# Fitting a helical minibinder to the strands of YabP

An exposed stretch of β-strand poses a mixed chemical problem. Its nonpolar side chains favor burial, while its charged groups and free backbone atoms need new partners if they are to give up water. This site on YabP, a sporulation protein from Bacilli, presents all of these close together.

The target sequence is: MTIHQESARYTISSGDHLVTVRNRKRMDMTSVKSIERFDQEEFYVNTSQGHLLIRGEELRIVHLDVDKGLLTLEGEVKQFQYDESESGLSKSFLHKLFG

The starting design is a 94-residue minibinder that meets YabP with its first and third helices: SLAQAIRKAKMLVSLARNLSEKADEKLKDFPPAAELRKRIRDFYKKYKKKYDNGEVSKEMVEEMEKELFELQDEYLEELRKKKAAEAAAGGGSN

Computed backbone of the complex, before any changes:
């Protein structure tokens, strides 16, 4: 069944950053610039709105469209947040400097 | 286009490097995975060399992506085996 959203039209530009989480098993993202690192428990993704840290279990990439900036992963999604270290300094780097 | 293929190849090479590093880090103490770790490292070295030499095509990118996703799945399976072996060995981390 195809769902039409004409009455709830939305304006999503090609520059928008969108994150959709489905049943905590699938995560779709737009405006992805690069994947800085990934493993089964963490993804660190550079997006137009900053670096996105995704935490979970058995995470894996299932679709990647670099030109459209699309990334899909599957697994168990536990948490995602935007990382404050976008200024090029991570918490572990700062810890080394101050601690 | 060729430009698109080059951009995707660059991303895939970076992902291959990351997977190789993680396989070495997470599976270094799990001998049954030694062959997989070598396959992932060789996969990364092969495509890194091709990329650096300008040997990029859409067919190469498609094959590389397919192999990367297959290696990712095998990596997860070996991690499951390692975790199961650790649980069977005593559950307690005294």
């Amino acid at each position: 069944m195809t769902i039409h959203q004409e009455s709830a039209r939305y304006t999503i530009s090609s520059g928008d950053h969108l994150v959709t989480v489905r049943n905590r098993k699938r995560m779709d993202m737009t405006s992805v610039k690069s994947i800085e690192r990934f493993d089964q428990e963490e993804f660190y993704v550079n997006t137009s709105q900053g670096h996105l840290l995704i935490r979970g279990e058995e995470l894996r990439i299932v679709h990647l469209d670099v030109d459209k900036g699309l990334l899909t992963l599957e697994g168990e999604v536990k948490q995602f947040q935007y990382d404050e270290s976008e200024s090029g300094l991570s918490k572990s780097f700062l810890h080394k400097l101050f601690g | 286009s060729l430009a698109q293929a080059i951009r995707k190849a660059k991303m895939l090479v970076s992902l291959a490097r990351n997977l190789s590093e993680k396989a070495d880090e997470k599976l270094k103490d799990f001998p049954p995975a030694a062959e997989l770790r070598k396959r992932i490292r060789d996969f990364y070295k092969k495509y890194k060399k091709k990329y650096d030499n300008g040997e990029v095509s859409k067919e190469m990118v498609e094959e590389m992506e397919k192999e990367l996703f297959e290696l990712q799945d095998e990596y997860l399976e070996e991690l499951r085996k390692k975790k199961a072996a650790e649980a069977a060995a005593g559950g307690g981390s005294n």

All structures and binding outcomes here are computational predictions, not measurements. Each variant is built on the running best and ranked against it, and every edit is to the binder.

## Asn18Ser + Glu65Phe

Is this variant predicted to be affinity-enhancing, affinity-reducing or neutral? Affinity-reducing.

In helix 1, Asn18 rests against YabP's Arg37 and Phe38 and hydrogen bonds to the Phe38 backbone. The shorter serine keeps only the Phe38 packing. In helix 3, Phe65 sits closer to target Leu64 than glutamate does, but binder Lys8 loses its bond to that residue's backbone. The added packing probably cannot repay the lost hydrogen bonds.

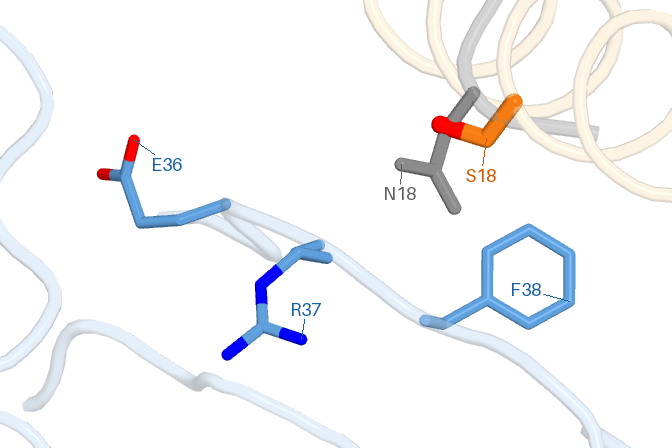
Asn18Ser beside target Glu36, Arg37 and Phe38, with the old side chain gray, the new one orange and target residues blue. Each close-up shows one of several predicted models, with close polar atoms joined by dashes; the text goes by what most predictions agree on, which may be fewer bonds.

## Leu76Tyr + Lys83Tyr

Would these edits strengthen the modelled grip on YabP? No, they weaken it.

Leu76, in helix 3, lies against target Gln40 and Arg60. Tyrosine extends that packing to Glu58 and Leu59 and bonds to the Gln40 and Leu59 backbones, while binder position 83 stays peripheral. Target Asp39 trades binder Lys22 for Lys26, and binder Tyr75 shifts its hydrogen bond from Gln40 to Asp39. These contacts do not readily explain the decline.

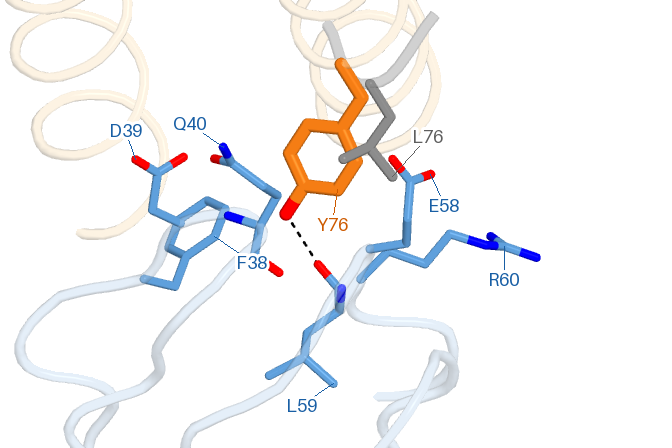
Leu76Tyr with target Gln40, Glu58, Leu59 and Arg60.

## Lys8Ile + Leu76Gln

How does this pair alter predicted recognition of the target? Recognition worsens sharply.

The variant has no reliable pose, so only the original contacts offer clues. Lys8, in helix 1, touches target Val66 and bonds to the Leu64 backbone, a bond isoleucine's side chain cannot make. Glutamine meanwhile puts a polar amide where Leu76 provides nonpolar packing. Either could be costly.

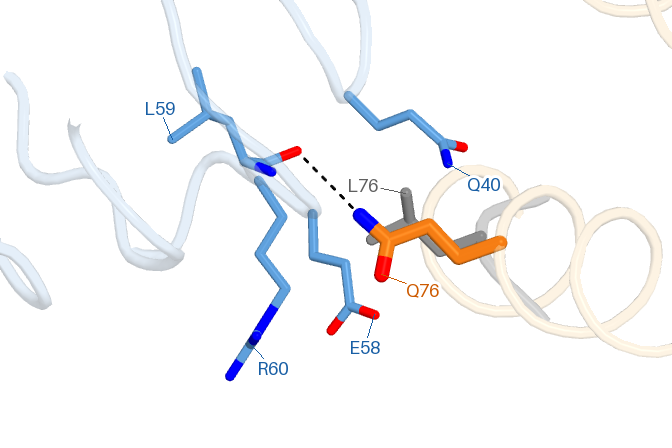
Leu76Gln with target Gln40, Glu58, Leu59 and Arg60.

## Met11Ser + Leu76Asp

Is this variant expected to bind more strongly or more weakly than the running best? Much more weakly.

Met11, in helix 1, normally covers target Ser34 and Val66, and serine has far less reach. Aspartate at 76 would bring a negative charge near target Glu58. Both are plausible liabilities, though the modelled placement is too uncertain to confirm them.

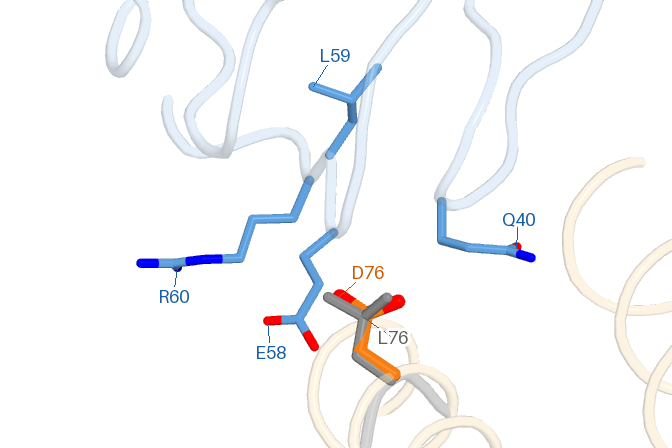
Leu76Asp, with the variant laid onto the earlier design's pose, near target Gln40, Glu58, Leu59 and Arg60.

## Arg7Phe + Leu15Met

Do these edits raise predicted affinity, lower it or leave it alone? They lower it greatly.

Both are in helix 1. Phe7 gives up arginine's salt bridge to target Asp67 and leans on Val66. Leu15 fits a hydrophobic patch of target Ile35, Phe38 and Ile61, whereas methionine exchanges Ile61 for Leu64. Binder Phe69 also slips off target Val62. Lost charge pairing and a poorer hydrophobic fit may both contribute.

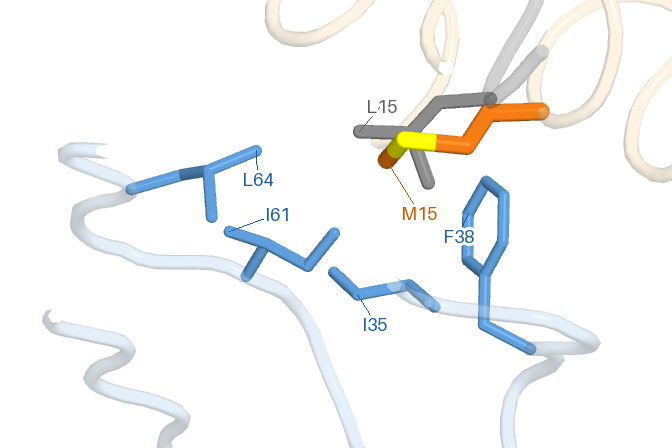
Leu15Met among target Ile35, Phe38, Ile61 and Leu64.

## Leu19Tyr + Arg80Met

Would this pair tighten the computed grip? No, predicted binding stays roughly where it was, and the starting design remains the running best.

Tyr19, in helix 1, settles against target Phe38, which leucine only grazes. Met80, in helix 3, forfeits arginine's salt bridge to target Glu58, and binder Lys8 loses its backbone bond amid other shifts. Gains and losses may cancel, or neither position may matter much.

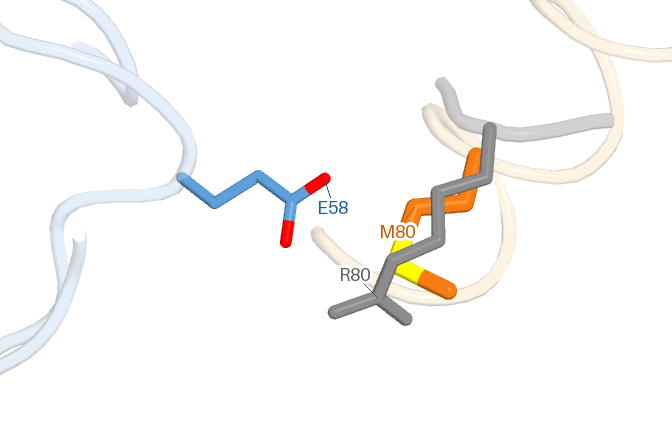
Arg80Met beside target Glu58.

## Arg7His + Leu79Gln

What happens to modelled recognition with these edits? It worsens.

Histidine, shorter than arginine and mostly uncharged, contacts target Val66 instead of pairing with Asp67. In helix 3, Gln79 largely loses leucine's contact with target Gln40. As with Phe7, a decline accompanies loss of the salt bridge, although neither variant isolates it.

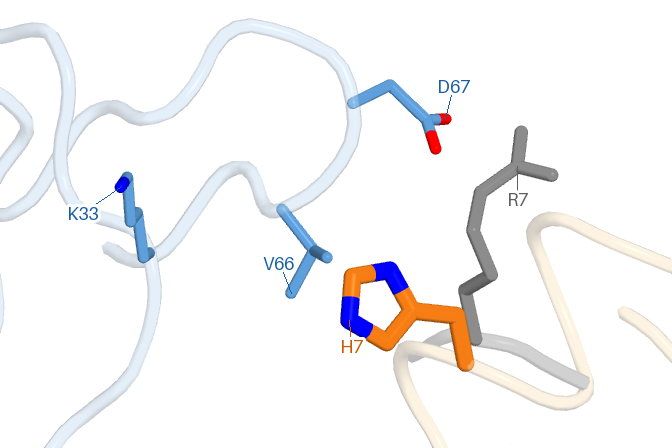
Arg7His with target Lys33, Val66 and Asp67.

## Lys22His + Gln72Arg

Is this a stronger or weaker predicted binder than the running best? Far weaker.

Lys22, in helix 1, forms a salt bridge with target Asp39. Gln72, in helix 3, lies along target Arg60 and Ile61 and hydrogen bonds to the Ile61 backbone. The variant yields no trustworthy arrangement, but histidine would likely weaken the charge pair, and Arg72 might be repelled by Arg60.

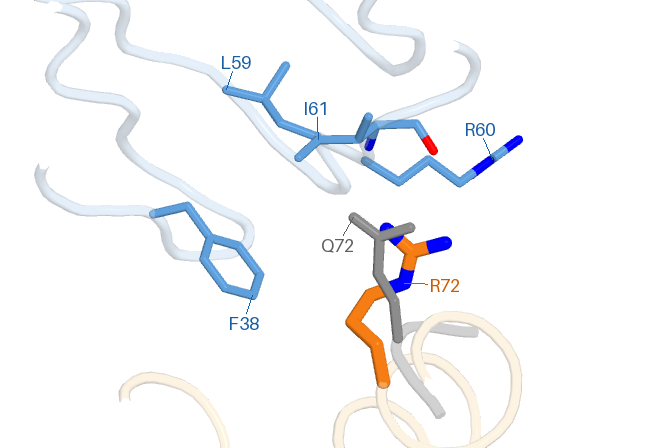
Gln72Arg with target Phe38, Leu59, Arg60 and Ile61.

## Gln72Asn + Tyr75Phe

Does the prediction class this variant as affinity-enhancing, affinity-reducing or neutral? Strongly affinity-reducing.

Its position on YabP is unresolved. Asparagine keeps the amide but is a carbon shorter, perhaps too short for the target's Ile61 backbone. Phenylalanine lacks the hydroxyl with which Tyr75, also in helix 3, bonds to target Gln40. Even conservative edits can remove the atoms an interface uses.

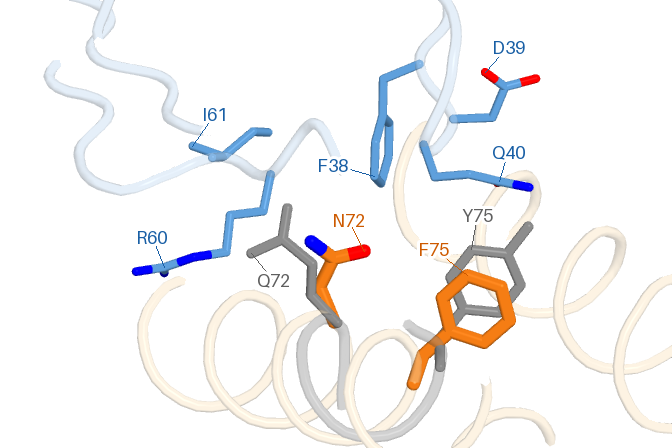
Gln72Asn + Tyr75Phe with target Phe38, Asp39, Gln40, Arg60 and Ile61.

## Met11Leu + Gln72Phe

Would these edits give a firmer hold in the model? No, a much weaker one.

No dependable pose emerges. Branched leucine may fit target Ser34 and Val66 less well than flexible methionine. Phenylalanine cannot replace Gln72's hydrogen bond, and could shield the target backbone from water while offering it no partner.

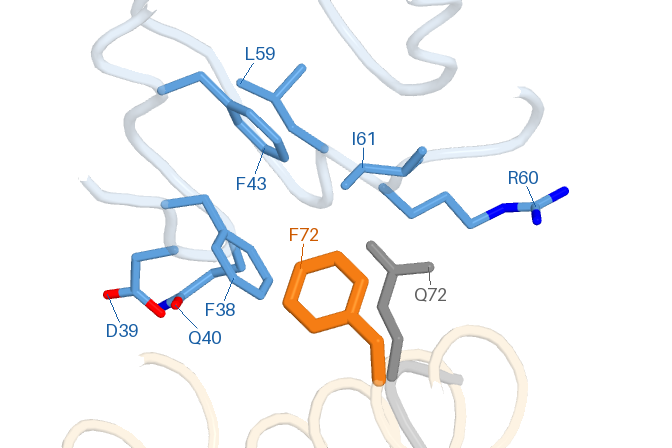
Gln72Phe with target Phe38, Gln40, Phe43, Arg60 and Ile61.

## Gln4His + Phe69Val

How does predicted recognition respond to this pair? It declines.

His4, early in helix 1, touches target Asp67 just as glutamine does. In helix 3, Phe69 covers target Ile61 and Val62, which the smaller valine hardly reaches. That lost hydrophobic cover seems the likelier cause, and it appears to outweigh gains such as a bond from binder Glu65 to the target's Leu64 backbone.

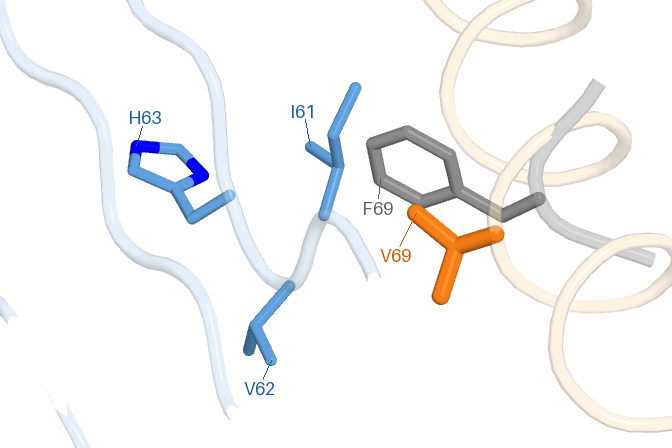
Phe69Val beside target Ile61, Val62 and His63.

## Gln72Met + Lys83Val

Is computed binding stronger or weaker than for the running best? Weaker by a wide margin.

Lys83, late in helix 3, only brushes target Glu41, so suspicion falls on position 72. Methionine approximates glutamine's size without its amide, suggesting that filling the space is not enough. The variant's own contacts are too uncertain to read.

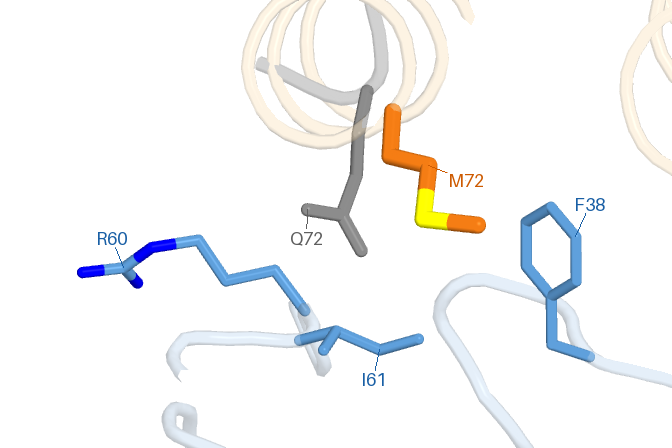
Gln72Met with target Phe38, Arg60 and Ile61.

## Met11Gln + Glu65Gln

Is the expected effect on affinity enhancing, reducing or neutral? Enhancing, and both edits pass into the running best.

Gln11 retains methionine's contacts with target Ser34 and Val66, and also meets Ile35 and hydrogen bonds to its backbone. Binder Tyr75 gains packing against target Gln40. Gln65 still only skims target Leu64. The new backbone bond is an appealing explanation, though removing the charge at 65 may also help.

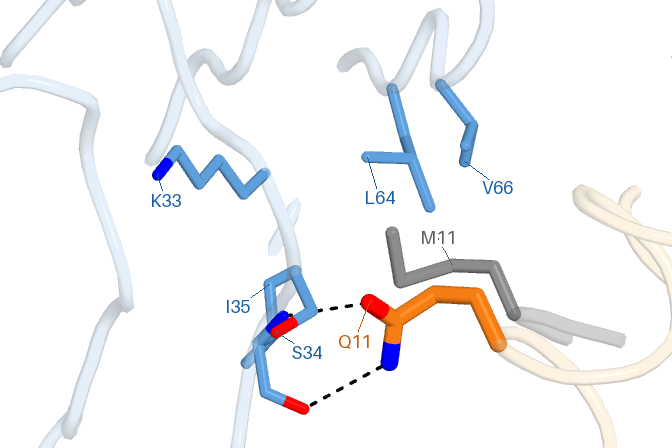
Met11Gln with target Ser34, Ile35, Leu64 and Val66.

## Gln72Trp + Leu79Asn

Would this pair strengthen the predicted grip? No, it weakens it severely.

Trp72 spreads across target Phe38, Asp39, Gln40 and Arg60 and bonds to the Leu59 backbone, abandoning Ile61. Asn79 replaces packing against target Gln40 with a hydrogen bond. In helix 1, Gln11 loses its packing with target Ile35, and Leu19 with Phe38. The bulky ring may be disturbing how both helices sit.

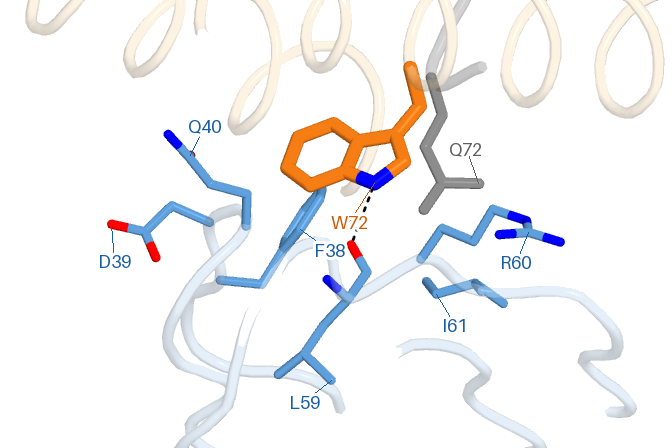
Gln72Trp with target Phe38, Asp39, Gln40, Leu59, Arg60 and Ile61.

## Asn18Gln + Lys45Glu

How do these edits change modelled recognition? Recognition improves, and both are carried forward.

Gln18 preserves asparagine's contacts with target Arg37 and Phe38, including the backbone bond, and its extra length lets it bond to the Glu36 backbone too. Binder Lys8 loses contact with target Val66. Position 45, in helix 2, has no lasting target contact before or after, so Gln18 is the likelier contributor, although the charge reversal could act indirectly.

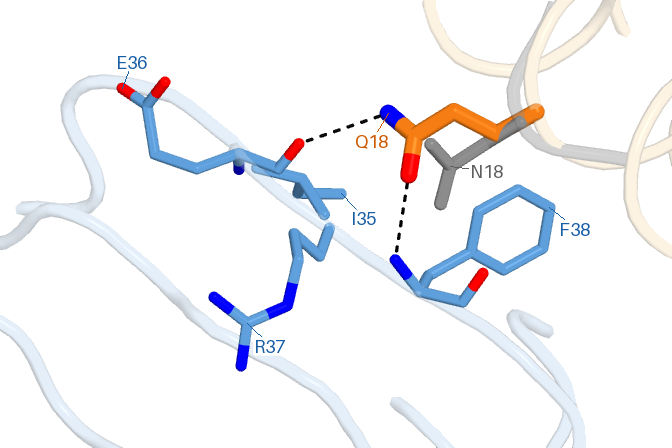
Asn18Gln alongside target Ile35, Glu36, Arg37 and Phe38.

## Gln4Val + Leu19Val

Is this variant predicted to be stronger or weaker than the running best? Neither. It is about on par, and the edits are not kept.

Val4 still meets target Asp67, and Val19 maintains the Phe38 packing that leucine has in the running best. Small changes elsewhere, including a salt bridge from binder Lys8 to target Asp65, bring no clear gain. Both helix 1 positions appear tolerant.

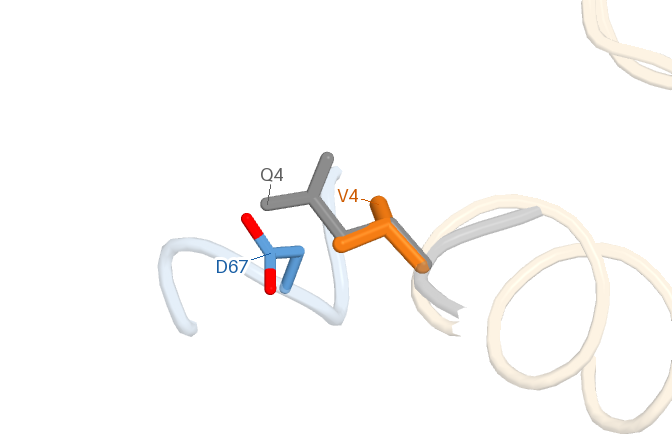
Gln4Val beside target Asp67.

## The resulting design

The best design overall carries Met11Gln + Asn18Gln + Lys45Glu + Glu65Gln, and its predicted binding ranks far above that of the start, with a confidently modelled interface.

Its sequence is: SLAQAIRKAKQLVSLARQLSEKADEKLKDFPPAAELRKRIRDFYEKYKKKYDNGEVSKEMVEEMQKELFELQDEYLEELRKKKAAEAAAGGGSN

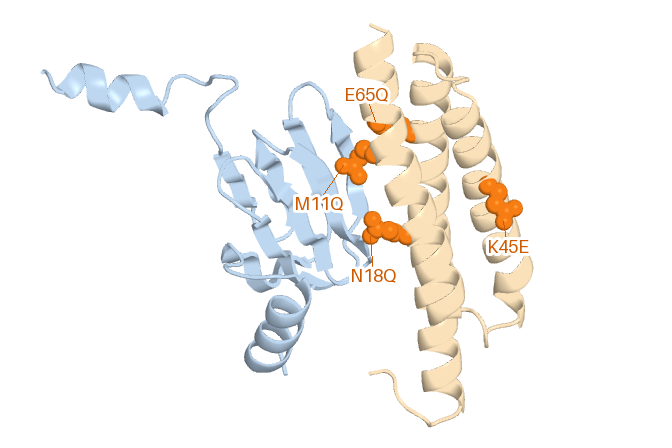
The whole final complex, with YabP pale blue, the binder pale orange and side chains that differ from the start as orange spheres.

## What YabP wants from a binder

The predictions favor glutamines that reach the target's strand backbone: Gln11 to Ile35, Gln18 to Glu36 and Phe38, and Gln72 to Ile61. Position 72 looks especially demanding, since variants with arginine, asparagine, phenylalanine, methionine or tryptophan there all fare far worse. Because edits come in pairs, each position's role remains an inference.

They also favor nonpolar cover, with Leu15 on target Ile35, Phe38 and Ile61, a large ring at 69 over target Ile61 and Val62, and leucines at 76 and 79. Around this, the best design pairs Arg7 with target Asp67, Lys22 with Asp39 and Tyr75 with Gln40. Its Asp73 also pairs with target Arg60, though no variant tests that. Binder positions 4, 19 and 80 seem more forgiving.

The predictions argue against shrinking side chains that reach the backbone, making Leu76 polar, removing Arg7's charge, or trading a well-placed amide for bulk.